# Side-chain swaps in a nanobody against a homing endonuclease domain protein

The target is the zinc-binding loop region of a homing endonuclease domain-containing protein from Rhodobacterales.

Target sequence: MSCSDFVYHDDSEEWSLNVINNHYEEARSRVSSLLERSVEDENGCRLLATQKRPKTRFRGRQVASARLVYCVVNRAVLTERTVIRHRCHNERCVNPSHLVEGSAADNKRDDWDFWANGVDYNLL

Starting nanobody, numbered sequentially like the target: EVQLVESGGGVVQPGRSLRLSCAASGFNLPVYTMSWVRQAPGKGLEWIGDIWEPPWATYNPSLKSLVTISRDDSTNTLYLQMNSLRAEDTAIYYCAKKNHKNGQRIYLWGKGTLVTVSS

Modelled complex:
């Protein structure tokens, strides 16, 4: 890796900043369209019917649909190190309330208690 | 100044319905995910549901058949419709604004409105 402290980006960070800052209304419309095409299951997951990890192309980049959804709903700057995980454990799910930043190691049964009981330890 | 003010609580008989309101000021509801949360006496906080924008709401599975969250953008007001109320629905009900940064969720809370379900 060069000693360039001025590396412009992480391509993901630049893309997510561009989405949030310059294309938010188009992105918001795309997220609404993804949600409209999804089907809700008994656990509240919103499932896109045809793929295990649905993808979409937006502003020159193909990304997981869940990643675009998370970015737009939360106005979140996403780096190449940012992992969007599914608290519902369903990789087809695009429900914003089931998406969090983190690693698979945060995947404990306590996280499911949050969805069942509404306790968010990050807020307490 | 950012404020959330819940209203519409009170005493209601079991089996009845109640609609709570949350008036938001200092920000626009459509920009943020909003939540309803409740706390029954002596218990922890219980998440009821989120709404990002109509009709996209997600509910606690145990409450899903009893509640509906909606929003009126023209009055900047969030609503919680509760049906078939039971004694265990007695709680202080809060609306919350979701702020998210770097994997953390930060809520701004309203003052709460008390709902008592009692004969």

All structures and outcomes here are computed predictions, untested by experiment.

## Mutant 1: Y32→E

The swap Y32→E in CDR1 is predicted to make the nanobody bind better. Neither tyrosine nor glutamate holds a steady contact with the target, and binder W52 stops packing against target R28, so the contacts do not explain the gain. This mutant becomes the working design.

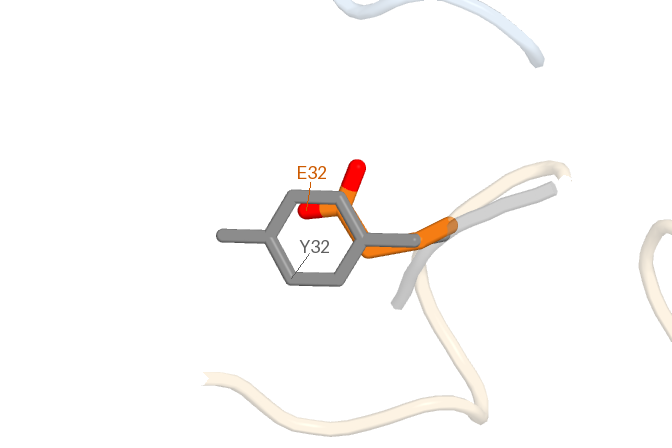
Y32→E, with the old side chain gray and the new one orange; target residues, blue in close-ups, are too distant to appear here. The close-ups each come from a single predicted structure, whose polar contacts are dashed; a bond that most other predictions lack is treated as absent in the text.

## Mutant 2: K98→H

For K98→H in CDR3, the prediction is better binding. The lysine sits near target R87, positive charge beside positive charge. Histidine is mostly neutral and makes no steady target contact, so it probably helps by relieving repulsion.

Elsewhere, target R75 gains a salt bridge with binder E32 and a hydrogen bond with the backbone of binder V31, while binder H100 gains a hydrogen bond to target E101. The swap is kept.

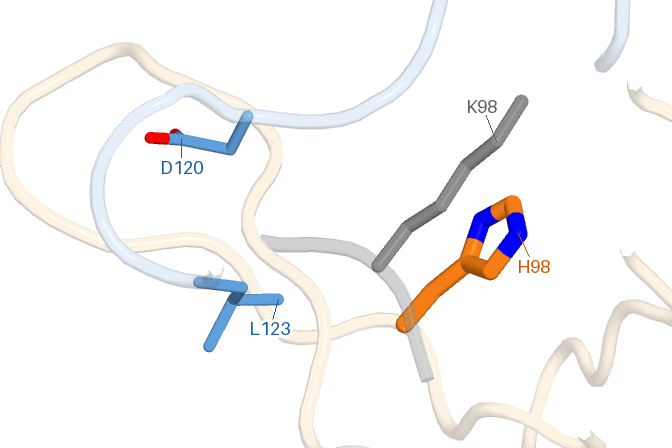
K98→H, shown with target D120 and L123.

## Mutant 3: W52→M and Y107→F

With W52→M and Y107→F, the binder is expected to grip the target far less well. In the working design, W52 of CDR2 lies against target V31, L35 and V73, a hydrophobic helical patch, and Y107 of CDR3 rests on target L123. The mutant cannot be placed reliably on the target. Methionine may cover the patch poorly compared with a broad indole ring, but the two effects are not separated here. Both swaps are dropped.

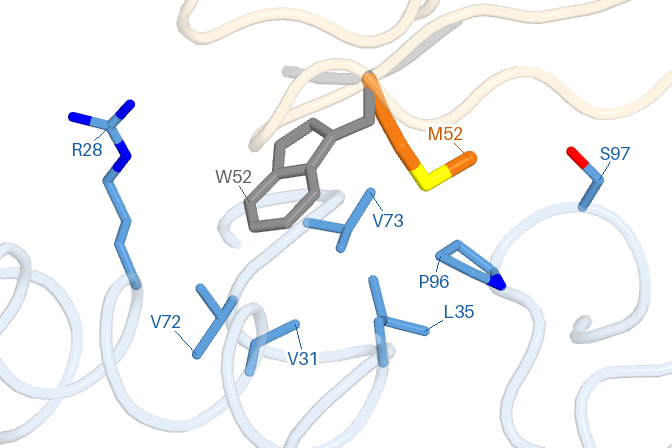
W52→M laid onto the earlier design's pose, with target residues including V31, L35 and V73.

## Mutant 4: I106→F

I106→F leaves predicted binding about the same. This CDR3 position has no lasting target contact with either hydrophobic side chain. Binder W109 loses its packing against target L123, at no evident cost. The working design stays as it is.

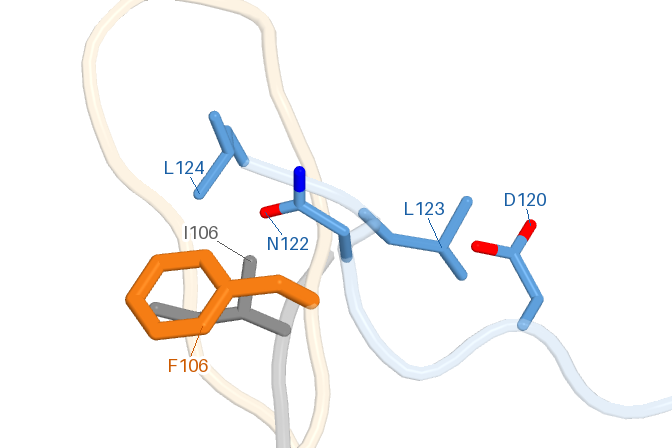
I106→F, with target D120, N122, L123 and L124.

## Mutant 5: Y107→E

For Y107→E, the prediction is little difference. Tyrosine leans on target L123, whereas glutamate finds no steady partner. The binder shifts: its W109 trades target L123 for L124, and its H100 loses packing with target A76 and the hydrogen bond to target E101.

Such tolerance suggests that W52→M is the more damaging swap in mutant 3. The working design retains Y107.

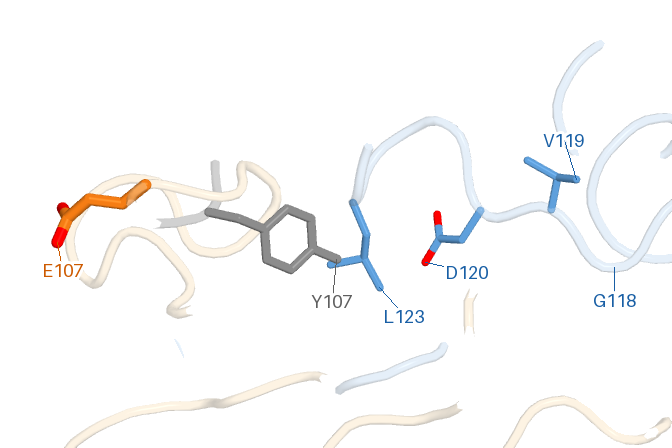
Y107→E, with target G118, V119, D120 and L123.

## Mutant 6: R105→I

With R105→I in CDR3, the modelled grip is weaker. Arginine only grazes target L99, and isoleucine only brushes target N74 and N122. Binder E53 even gains a hydrogen bond to target S32. A long polar side chain may suit this site better than a branched hydrophobic one, but the contacts give no clear reason. R105 stays.

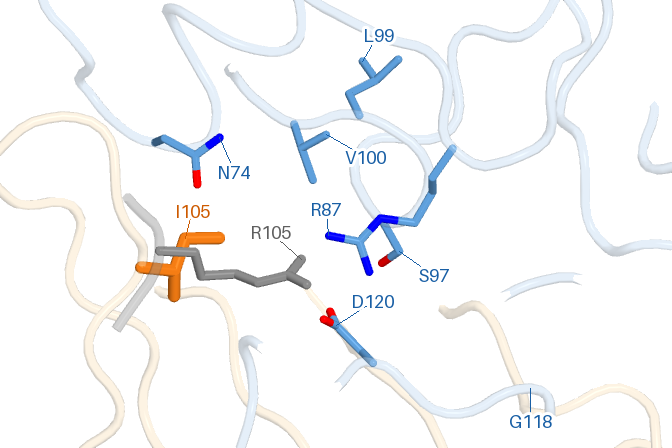
R105→I, with target residues including N74, R87, L99 and D120.

## Mutant 7: W56→M and H100→V

Together, W56→M and H100→V make predicted binding far worse. Beforehand, W56 of CDR2 spreads across target L35, E36 and R46, while H100 of CDR3 nestles against target Y70, A76 and E101 and hydrogen-bonds to that glutamate. Both swaps remove an aromatic ring, and no dependable bound arrangement emerges. This mutant alone cannot show which loss matters more, and neither swap is kept.

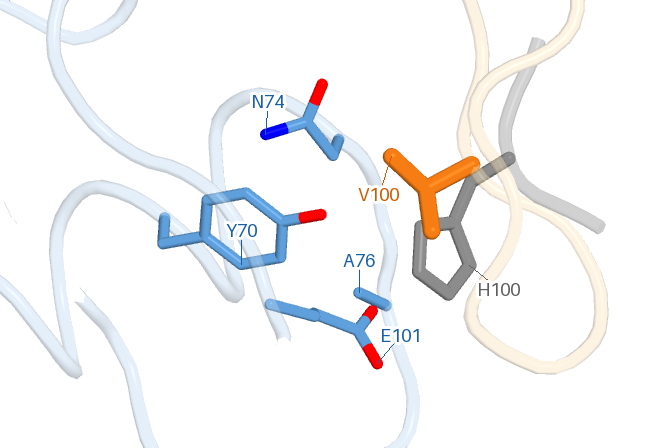
H100→V, with target Y70, N74, A76 and E101.

## Mutant 8: T58→E

For T58→E in CDR2, the computed verdict is far worse binding. Threonine fits against target loop residues N95 and S97 and hydrogen-bonds to N95. With glutamate, the binder's placement becomes uncertain. A longer, charged side chain probably cannot reproduce this close polar fit, and would be costly to shield from water. T58 is retained.

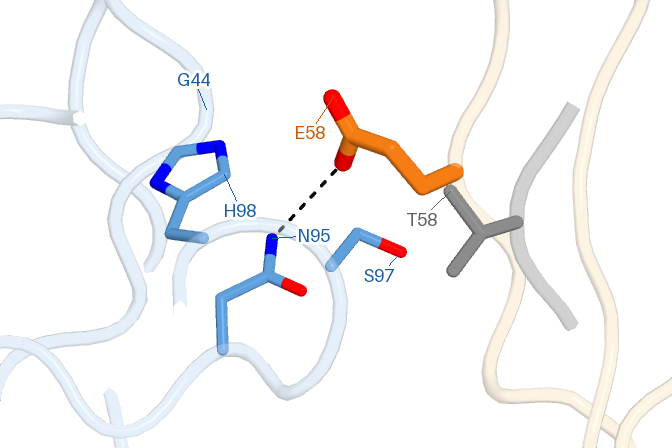
T58→E, with target G44, N95, S97 and H98.

## Mutant 9: G103→H

With G103→H in CDR3, the binder is predicted to hold the target about as well as before. Glycine scarcely reaches target E101, whereas histidine packs against it and forms a hydrogen bond. Binder W109 also picks up target L124. Added contacts need not improve a design, perhaps because a new hydrogen bond merely replaces one to water. The swap is not carried forward.

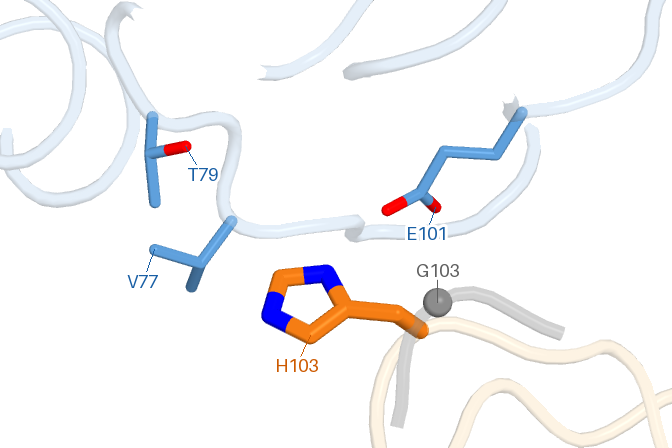
G103→H, with target V77, T79 and E101.

## Mutant 10: V31→F and T58→V

V31→F and T58→V make the nanobody bind far worse in the prediction, with no convincing placement on the target. In the working design, V31 of CDR1 bonds to target R75 through its backbone, and binder T58 bonds to target N95.

Valine resembles threonine in shape but lacks its hydroxyl, and a bulky phenylalanine could displace the CDR1 backbone. Either or both might explain the loss, and both are discarded.

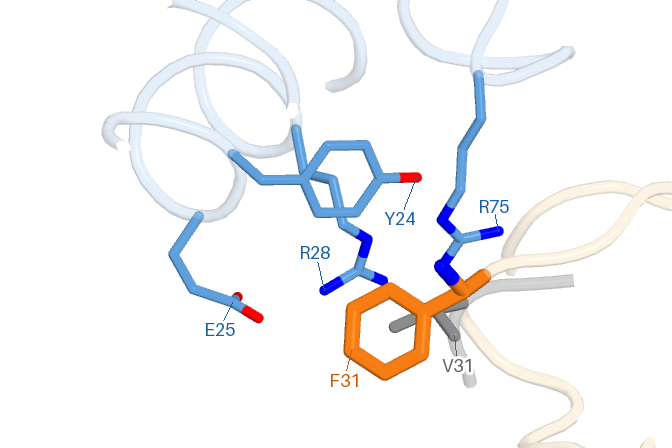
Binder V31→F, with target Y24, E25, R28 and R75.

## Mutant 11: L29→F and I106→F

For L29→F in CDR1 with I106→F in CDR3, the prediction is far better binding. Neither position touches the target steadily before or after, so direct contacts do not account for it.

I106→F alone makes little difference on the same background in mutant 4, which points to L29→F, by itself or in concert with F106. The larger ring might steady the binder's own loop. Both swaps enter the working design.

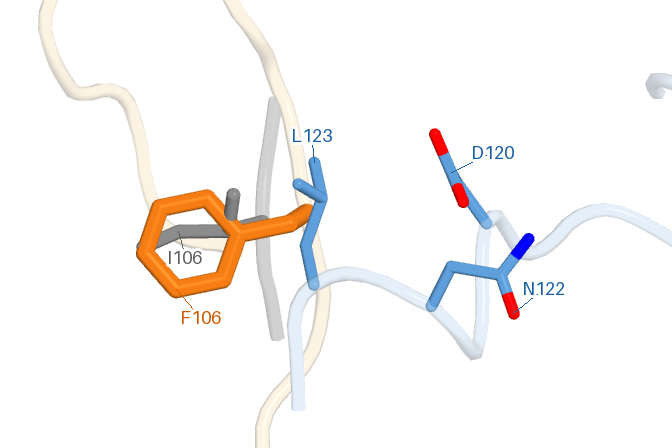
I106→F, with target D120, N122 and L123.

## Mutant 12: W56→N and Y107→V

With W56→N and Y107→V, the computed grip is far weaker. Binder W56 covers target L35, E36 and R46 and hydrogen-bonds to target S32, but the small asparagine keeps only L35. Binder Y107 now rests on target V119, a contact that valine loses. The binder also shifts, and its H100 gives up hydrogen bonds to target Y70 and E101.

Since position 107 tolerates glutamate in mutant 5, the missing tryptophan is the likelier cause, though it is not tested alone. Neither swap is adopted.

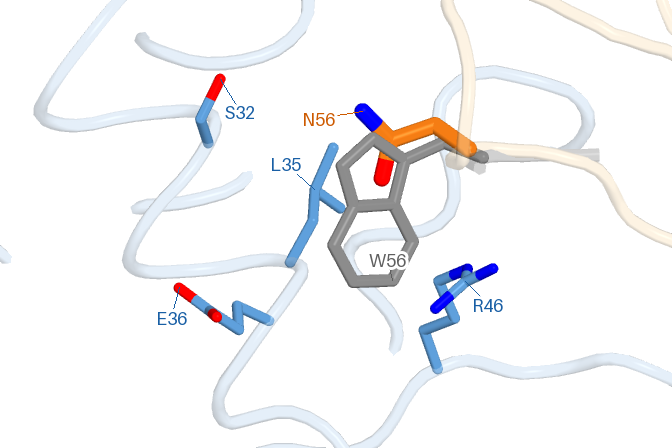
W56→N, with target S32, L35, E36 and R46.

## Mutant 13: E32→Q

E32→Q is predicted to make binding far worse. Glutamine is nearly the size of glutamate but uncharged, and the salt bridge with target R75 disappears. Binder V31 also loses its backbone bond to that arginine, and binder H100 its packing against target N74. The negative charge appears to help hold CDR1 against the target, and E32 remains.

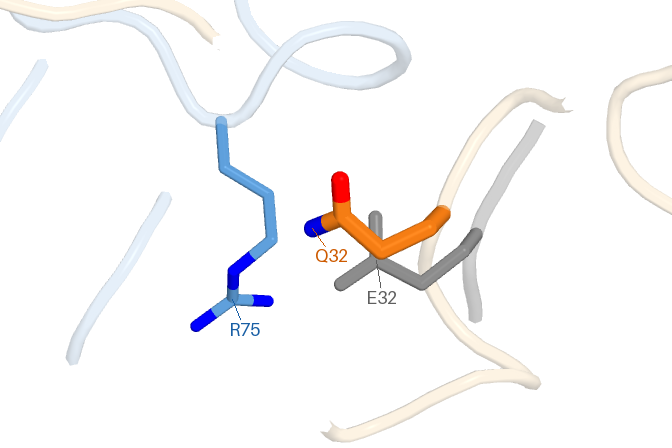
E32→Q, with target R75.

## Mutant 14: T58→E

For T58→E, now alongside F29 and F106, the prediction is again far worse binding. Threonine bonds to target N95 and sits against target S97, while the glutamate mutant has no trustworthy bound position. Gains elsewhere apparently cannot offset a mismatch at this loop. The working design is unchanged.

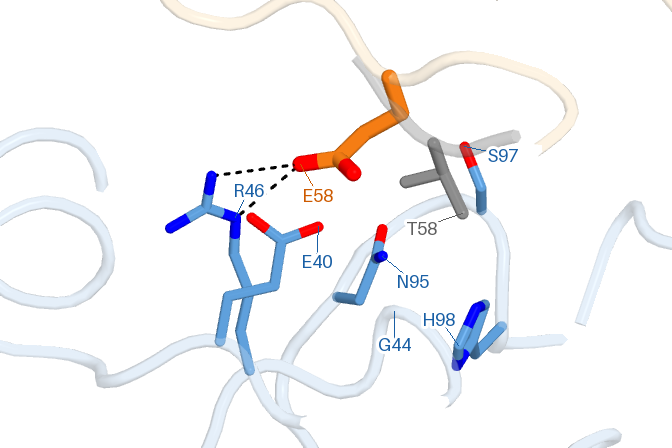
T58→E, with target residues including E40, R46, N95 and S97.

## Mutant 15: H100→V

With H100→V, the binder is expected to grip about the same. Histidine hydrogen-bonds to target Y70 and E101 and lies against target Y70, N74 and A76. Valine keeps only the N74 contact, so the rest seem dispensable. This suggests that W56→M drives the loss in mutant 7, although the backgrounds differ. H100 is retained.

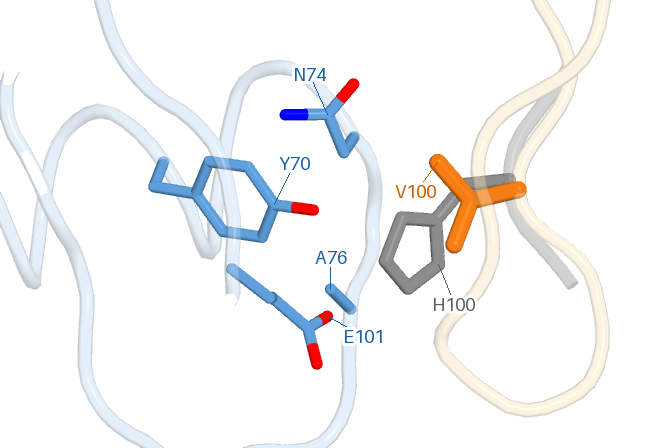
H100→V, with target Y70, N74, A76 and E101.

## What this target wants from a binder

The best design overall is mutant 11, which carries L29→F, Y32→E, K98→H and I106→F and is predicted to bind far better than the start.

Final sequence: EVQLVESGGGVVQPGRSLRLSCAASGFNFPVETMSWVRQAPGKGLEWIGDIWEPPWATYNPSLKSLVTISRDDSTNTLYLQMNSLRAEDTAIYYCAKHNHKNGQRFYLWGKGTLVTVSS

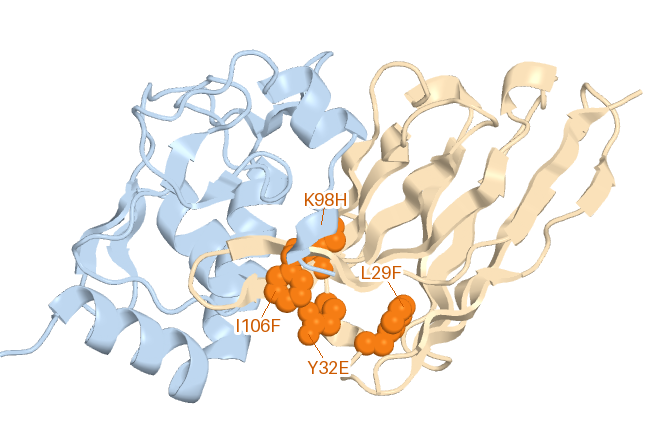
The final complex, with the target pale blue, the binder pale orange and the side chains that differ from the start as orange spheres.

In CDR2, the predictions favor large aromatic side chains: W52 over target V31, L35 and V73, and W56 over target L35, E36 and R46. The evidence for both comes from paired swaps. They also favor the small, hydroxyl-bearing T58 beside target N95 and S97. Binder D50, E53 and K64 pair with target S97, R28 and E40 respectively, but no swap tests their importance.

In CDR1 and CDR3, the predictions favor a negative charge at position 32 for target R75, a mostly neutral histidine at 98, and arginine over isoleucine at 105. Phenylalanines at 29 and 106 are favored as a pair, despite making no steady target contact. Binder positions 100, 103 and 107 tolerate the single swaps tried.

The changes to avoid, by these predictions, are shrinking the CDR2 tryptophans, putting glutamate at binder position 58, neutralizing binder E32, and placing lysine at binder position 98 near target R87.